# Side-chain replacements in an antibody Fv against a winged helix-turn-helix domain

The target is a bacterial winged helix-turn-helix DNA-binding domain.

Target sequence (residues cited without a prefix): MGSNAASGWTMFSNHAHVLICLVEDPTRTLREVAARVGITERAVQRIVSDLEEAEIVARQRVGRRNEYKLFLDKPLRHPLESHRTMAEVVALITQR

Starting Fv (heavy chain H: and light chain L:, each numbered sequentially): VH: EVTLKESGPALVKPTQTLTLTCTFSGFSLEADRAGIGWIRQPPGKALEWLANIYYSGRKNYNPSLKNRLTISKDTSKNQVVLTMTNMDPVDTATYYCARLRMSSFDVWGQGTMVTVSS VL: DIQMTQSPSSLSASVGDRVTITCLASEDIYKQLAWYQQKPGKAPKLLIYAASWLQSGVPSRFSGSGSGTDYTLTISSLQPEDFATYYCQQSFLSPWTFGGGTKVEIK

In silico complex, binder last:
Amino acid sequence: MGSNAASGWTMFSNHAHVLICLVEDPTRTLREVAARVGITERAVQRIVSDLEEAEIVARQRVGRRNEYKLFLDKPLRHPLESHRTMAEVVALITQR
Amino acid sequence: EVTLKESGPALVKPTQTLTLTCTFSGFSLEADRAGIGWIRQPPGKALEWLANIYYSGRKNYNPSLKNRLTISKDTSKNQVVLTMTNMDPVDTATYYCARLRMSSFDVWGQGTMVTVSS
Amino acid sequence: DIQMTQSPSSLSASVGDRVTITCLASEDIYKQLAWYQQKPGKAPKLLIYAASWLQSGVPSRFSGSGSGTDYTLTISSLQPEDFATYYCQQSFLSPWTFGGGTKVEIK
């Protein structure tokens, strides 16, 4: 069962949802991301850690909060989608 | 110390195929999850991106040149090869290879000037 | 294709001046932008990546800022070694495109 079970399943994983939130506003707190995705803050922390290990996301402390930097040219992980990049997914979702 | 060096012919006749080799040292594509990109610059003009190849073997080509470009890697030799077909005098430029990390080209070779003329 | 419009195309400045160079993308690039410095006869050198992160070994007088379509490189106090041509580049979508360059000259 996905962590979005309250409204049923969705086509994109919560990794994608967290990434989109950080693309929209890279200064969001992980609490704010959790509220927007509809999952726990602990789950968001795990997802961000996964994205950091993959070098898709990096964080820097700026004053009292983190700022996230994104490296979207990375290929998607699954063999069925590895010919596409994170940027292509972001563009699909965020462009009209 | 990370270094890259371009090698290939300085002069190419129109219609011939250009083959450029980027030999690099001081890093591993796989261990450092890096890529190699090729960029050219005609004399006195702006930079133009040509192609990338990543540690995974994934490739990106400039769409305007896609039918003419082939990029490949040989990790055992720390080399990346760019081939460009059907050369024309407008392709006269300095050709650079550069390391791709963090979505940017953080270390560049010195460049090699390629002149296309009969 | 995402067009990168860089301005000004050239400028003259004195040592110690604050210099600002702008780069306008034709669509949102989500801070997927780098700044490069190039001196005549030399390869480009990365200054700033991810719009605002300073590359290792680059002096702190260089800074990058911006979001959406509008990005800026600032040199807080121009030094003699900073007279060069500066390029922005987007790395969001293929083709990766460079700005036309800004030549910074001594006044």

All structures and binding outcomes here come from prediction, and none from measurement.

## Trial 1: H:S103M

If H:S103M is introduced into the starting design, binding is predicted to weaken sharply. H:S103, in CDR-H3, hydrogen-bonds to D73 on the target. Methionine has no hydroxyl to make that bond and may be too long for the space. The variant cannot be placed reliably on the target, so its contacts are unknown. The starting design remains the current lead.

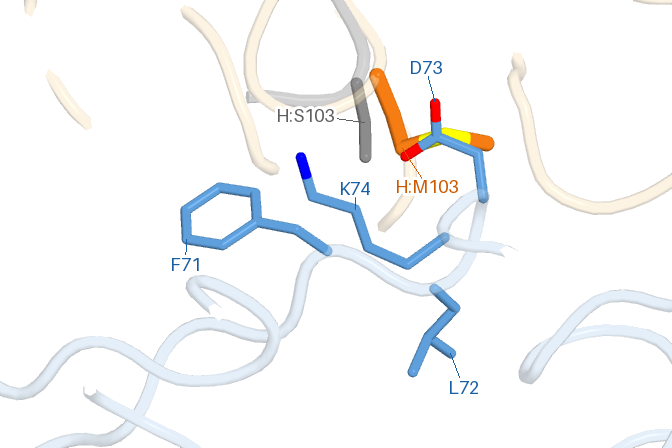
H:S103M, overlaid on the earlier design's pose near F71, L72, D73 and K74, with the old side chain gray, the new one orange and target residues blue. Here and below, any dashes link polar atoms that lie close in one sampled model; only those that persist from model to model count as bonds in the text.

## Trial 2: L:Y30H and L:L93W

Given L:Y30H and L:L93W, the variant is expected to fall far short of the current lead. L:Y30 in CDR-L1 rests against V23 and V90 and hydrogen-bonds to T94, while L:L93 in CDR-L3 lies against the helical residues A87 and E88. Tryptophan may be too bulky beside that helix, but the variant yields no trustworthy complex, and neither replacement can be blamed individually.

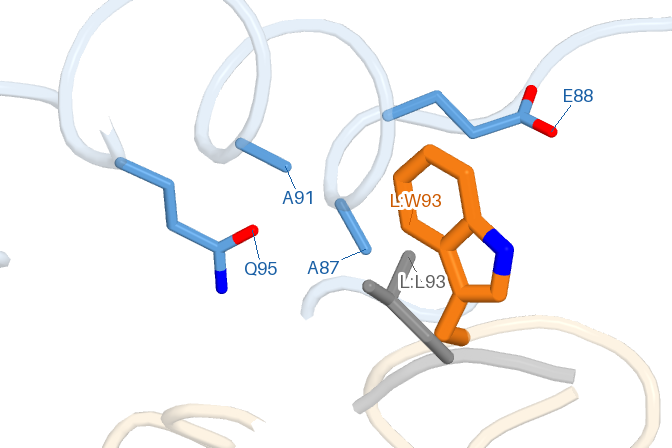
L:L93W beside target residues A87, E88, A91 and Q95.

## Trial 3: H:R58E and H:R101F

The predicted affinity conferred by H:R58E and H:R101F roughly equals that of the current lead. In CDR-H2, H:R58 leans on P75 and T85; glutamate keeps the P75 contact and trades T85 for packing and a hydrogen bond at S82. In CDR-H3, phenylalanine gives up the salt bridge from H:R101 to E55 and finds no lasting partner. The effects may cancel, or both may be small. Neither replacement is kept.

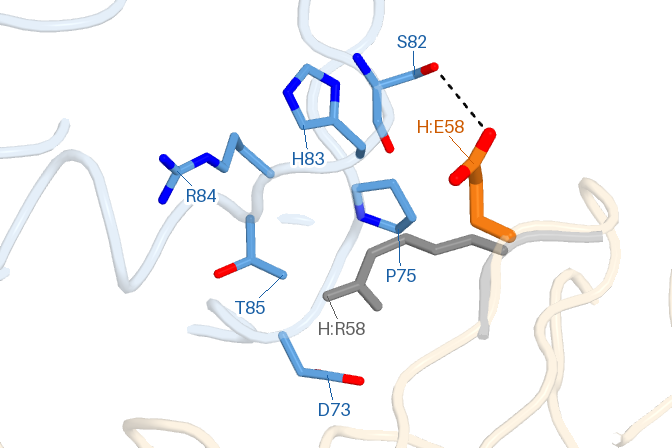
H:R58E with target residues P75, S82 and T85.

## Trial 4: H:M102Q

Against the current lead, H:M102Q is predicted to leave the Fv about as good a binder. This CDR-H3 position packs against F71 with either side chain, suggesting that glutamine's methylene groups can stand in for methionine at the ring. H:R58 also picks up a contact with H83. The replacement is not adopted here.

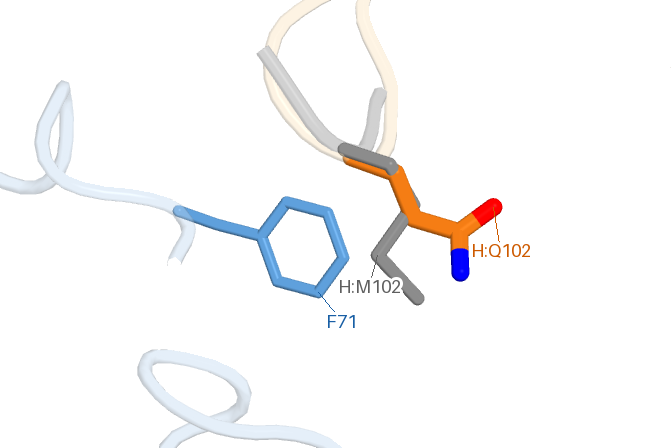
H:M102Q next to target residue F71.

## Trial 5: H:D32L

H:D32L leaves modelled binding essentially unchanged. Aspartate and leucine at this CDR-H1 position both only graze E55, which may be why removing the charge matters so little. Elsewhere, H:R58 gains contact with H83 and a hydrogen bond to the S82 backbone, without evident benefit. The current lead stands.

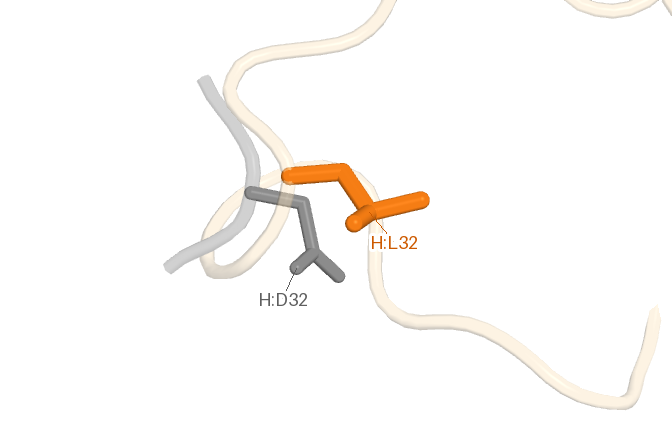
H:D32L, with no target residue near enough to be drawn.

## Trial 6: H:R101Y

For the H:R101Y variant, computed binding is on par with that of the current lead. Arginine's salt bridge to E55 gives way to a glancing contact from tyrosine. Together with trial 3, this suggests that the bridge contributes little, as is common when water competes for charged groups. H:R101 stays.

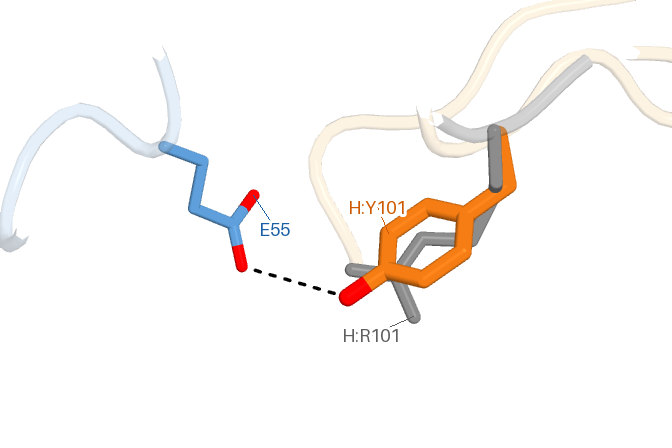
H:R101Y near target residue E55.

## Trial 7: H:Y54K

If H:Y54K is introduced, binding is predicted to weaken. H:Y54 in CDR-H2 both lies against D73 and hydrogen-bonds to it. Lysine makes a salt bridge with D73 and a hydrogen bond to its backbone, and H:R58 adds a bond to the S82 backbone, but the ring's packing is gone. A flexible charge that is costly to desolvate seems a poor substitute for that flat surface. The tyrosine is retained.

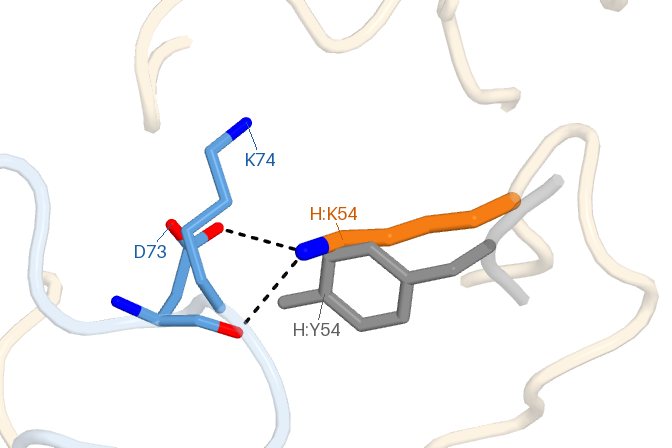
H:Y54K beside target residues D73 and K74.

## Trial 8: L:K31Y

Given L:K31Y, the variant is expected to surpass the current lead in binding. L:K31 in CDR-L1 touches P26 and forms a salt bridge with E67, whereas tyrosine keeps only the P26 contact. Aromatic rings pair well with proline, so a better fit on this loop residue plausibly outweighs the lost charge pair. This variant becomes the current lead.

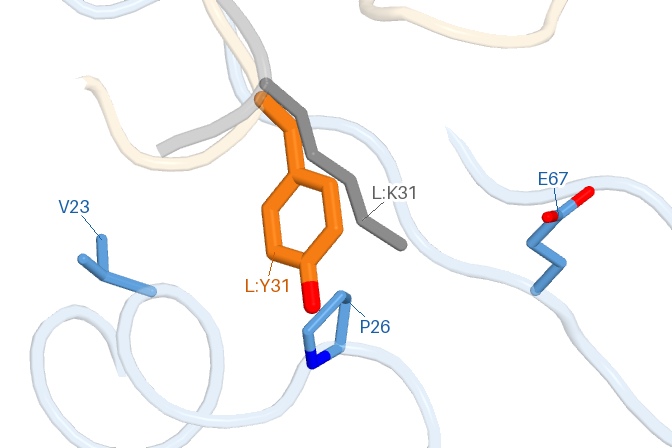
L:K31Y with target residues V23, P26 and E67.

## Trial 9: H:M102Q

With L:Y31 now in place, the predicted affinity conferred by H:M102Q about matches that of the current lead. Glutamine again takes over methionine's contact with F71, and no other contacts change. The ring seems to accept either partner. The current lead keeps methionine.

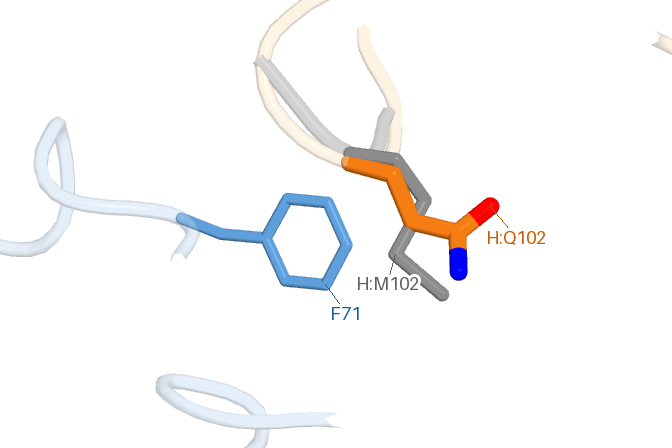
H:M102Q against target residue F71.

## Trial 10: L:L93F

Against the current lead, L:L93F is predicted to make the Fv a poorer binder. Leucine and phenylalanine both meet A87, E88 and A91, but in the variant L:Y30 loses contact with V90. The larger, stiffer ring reaches no new residue and may disturb how the light chain sits on this helix, which would also fit trial 2. Leucine is kept.

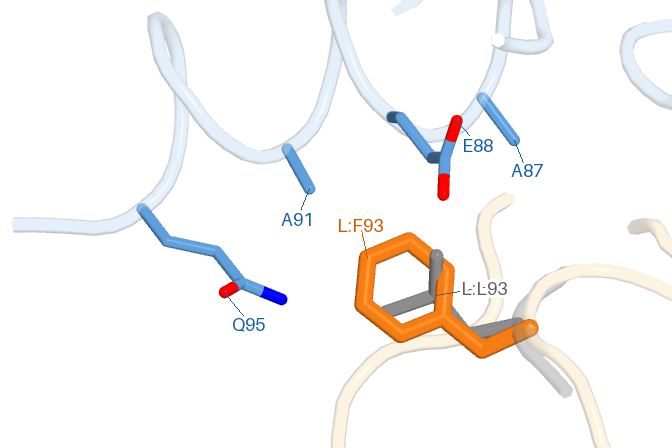
L:L93F alongside target residues A87, E88, A91 and Q95.

## Trial 11: H:S56E and H:M102Q

Together, H:S56E and H:M102Q strengthen predicted binding. H:S56 in CDR-H2 has no consistent target contact, and glutamate only brushes P75, but nearby H:R58 gains a hydrogen bond to the D73 backbone. H:Q102 preserves the packing against F71.

H:M102Q alone is neutral on the same background in trial 9, so the gain points to H:S56E or to the combination. The glutamate may act indirectly, by orienting H:R58. Both replacements enter the current lead.

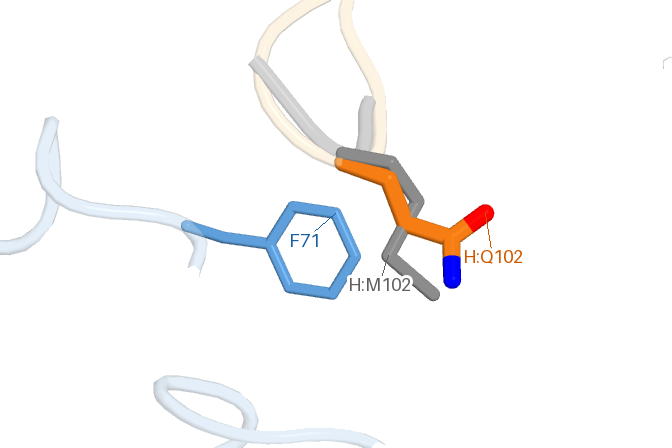
H:M102Q beside target residue F71.

## Trial 12: H:R58L and L:L93N

For the variant carrying H:R58L and L:L93N, computed binding is weaker than that of the current lead. H:L58 sits against K74 and P75 but lacks arginine's bond to the D73 backbone. L:N93 loses leucine's contact with A87 and scarcely reaches E88, and both L:Y30 and L:F92 come away from V90.

H:Y54 gains packing against K74 and P75, and H:E56 a salt bridge to K74, apparently without making up the difference. Either replacement could be responsible, and both are dropped.

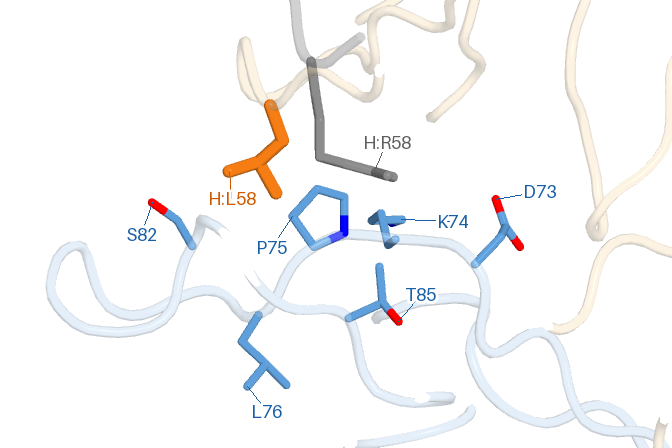
H:R58L near target residues D73, K74 and P75.

## Trial 13: L:S52K

If L:S52K is introduced, binding is predicted to improve. In CDR-L2, serine's hydrogen bond to K69 is exchanged for a salt bridge to E67, the strand residue that lost its lysine partner in trial 8.

The neighbors adjust as well. L:W53 leaves A58 and gains V62 and E67, framework residue L:Y49 hydrogen-bonds to K69, and L:A50 loses its packing and backbone hydrogen bond there. The benefit may come from the charge pair, the reseated loop or both. L:S52K joins the current lead.

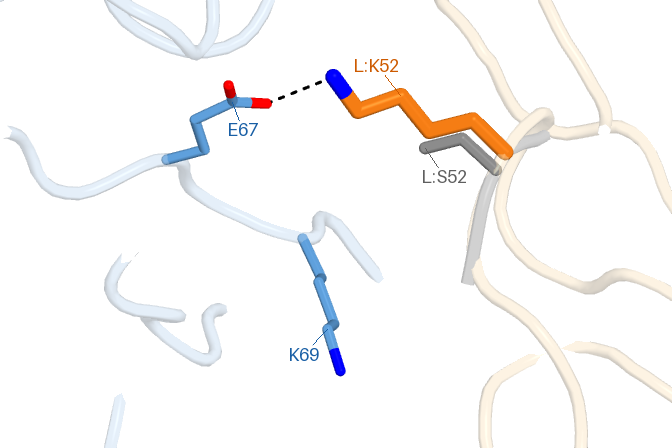
L:S52K with target residues E67 and K69.

## Trial 14: L:W53D

Given L:W53D, the variant is expected to fall short of the current lead. The CDR-L2 tryptophan spreads across Q60, V62, E67 and K69 on the target's strands. Aspartate reaches only K69, with which it packs and forms a salt bridge. Broad coverage of valine and the aliphatic parts of these polar side chains appears to be worth more than the added charge pair. L:W53 stays.

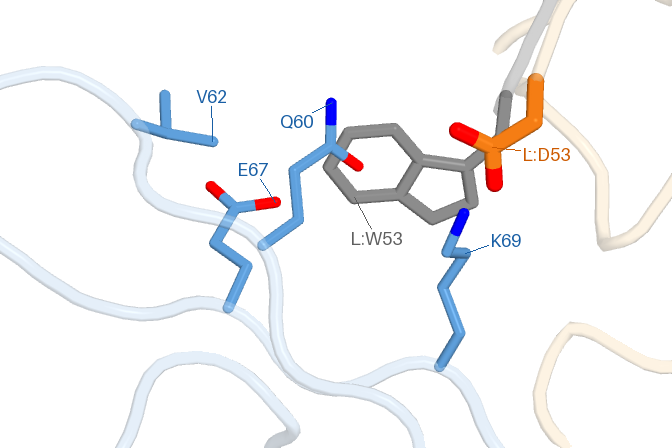
L:W53D facing target residues Q60, V62, E67 and K69.

## Trial 15: H:L100I

The modelled affinity conferred by H:L100I is about equal to that of the current lead. Either isomer at this CDR-H3 position makes only marginal contact with D73, so the altered branching probably matters little to the target. H:S103 gains a contact with F71, to no clear effect. The replacement is set aside.

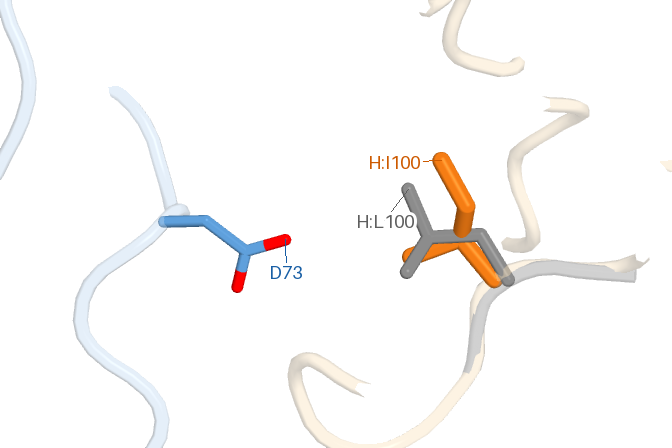
H:L100I near target residue D73.

## Trial 16: H:R58D and L:E27S

Against the current lead, H:R58D with L:E27S is predicted to give a poorer binder. Aspartate still touches P75 but loses arginine's hydrogen bond to the D73 backbone. In CDR-L1, L:E27 and L:S27 alike only skim Q95. L:Q32 loses a bond to the L72 backbone, while K74 gains packing from H:Y54 and a salt bridge from H:E56.

The bond from H:R58 also disappears in trial 12, making it a plausible cause, though neither trial isolates it. The current lead is unchanged.

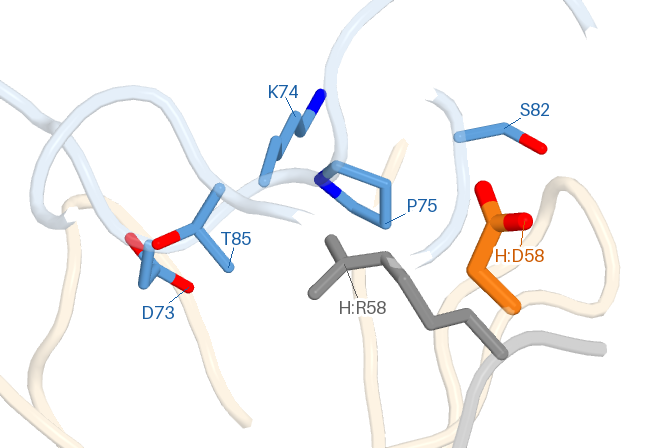
H:R58D beside target residues D73, K74 and P75.

## Trial 17: H:Q102G

H:Q102G weakens predicted binding. Glutamine rests against F71, whereas glycine hardly reaches it, and L:Y49 loses its own contact with the ring. Removing the side chain probably leaves F71 less covered and may also loosen CDR-H3. Glutamine is retained.

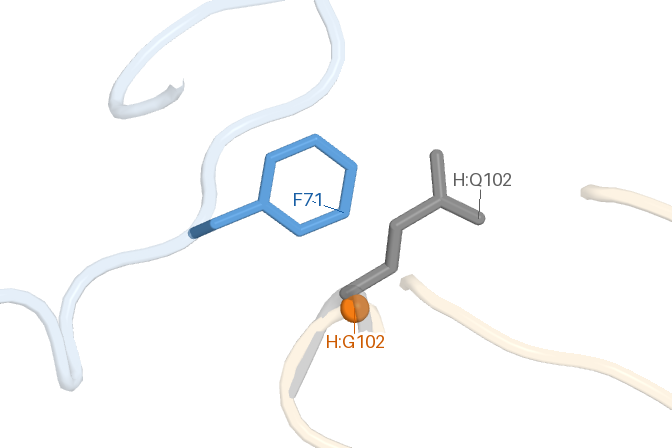
H:Q102G next to target residue F71.

## Trial 18: H:Q102S and L:Y30S

For the variant with H:Q102S and L:Y30S, computed binding is on par with that of the current lead. Unlike glycine, H:S102 still packs against F71, so a short side chain seems sufficient. L:S30 gives up tyrosine's packing and its hydrogen bond to T94, leaving only faint contacts with V23, L72 and V90. The contacts do not explain why this loss is tolerated. Neither replacement is carried forward.

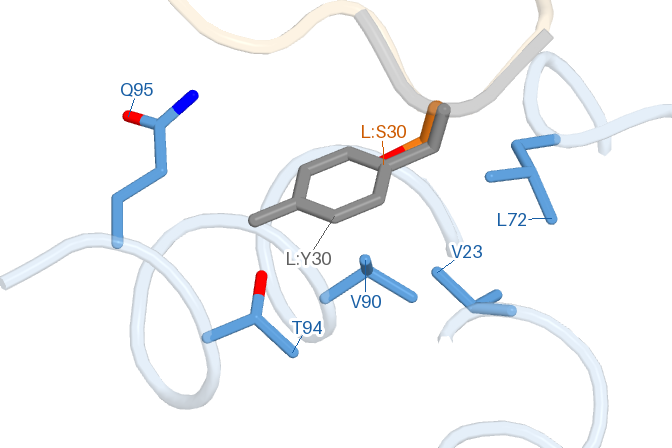
L:Y30S with target residues V23, L72, V90 and T94.

## The final design

The best design overall is the trial 13 variant, which carries H:S56E, H:M102Q, L:K31Y and L:S52K. It is predicted to bind far better than the starting Fv, and its interface is modelled with confidence.

Final sequence: VH: EVTLKESGPALVKPTQTLTLTCTFSGFSLEADRAGIGWIRQPPGKALEWLANIYYEGRKNYNPSLKNRLTISKDTSKNQVVLTMTNMDPVDTATYYCARLRQSSFDVWGQGTMVTVSS VL: DIQMTQSPSSLSASVGDRVTITCLASEDIYYQLAWYQQKPGKAPKLLIYAAKWLQSGVPSRFSGSGSGTDYTLTISSLQPEDFATYYCQQSFLSPWTFGGGTKVEIK

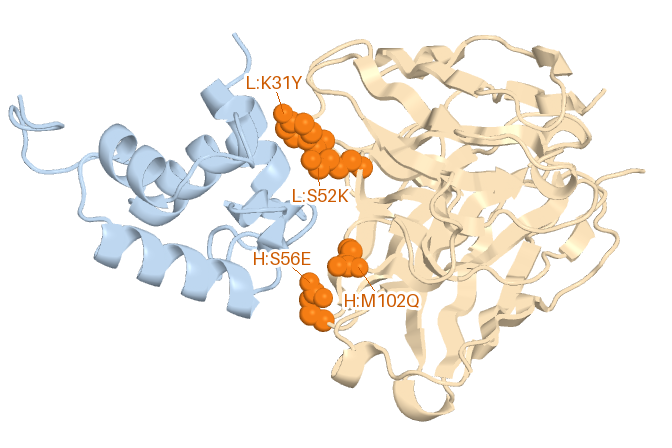
The whole final complex, with the target pale blue, the binder pale orange and the side chains that differ from the start as orange spheres.

## What this target wants from a binder

Along the loop from F71 to P75, the predictions favor hydrogen bonds supported by packing. D73 is the focus, accepting bonds from H:S103, H:Y54 and, at its backbone, H:R58, while L:W96 lies against it. Glutamate at H:56 is favored in combination with H:Q102. F71 appears to need a side chain at H:102, with methionine, glutamine and serine all serving.

On the strands, the favored arrangement is a broad aromatic at L:53 and a lysine at L:52 opposite E67. Beside P26, tyrosine is preferred to lysine at L:31. The helix around A87 to A91 is covered by the hydrophobic L:F92 and L:L93, with leucine the best fit of the residues tried at L:93.

The predictions argue against methionine at H:103, glycine at H:102, aromatic bulk at L:93, and trading the rings of H:Y54 or L:W53 for a salt bridge. Paired replacements also suggest keeping H:R58 once it bonds to D73. H:32, H:100 and H:101 tolerate the changes tried, and L:30 accepts serine alongside H:Q102S.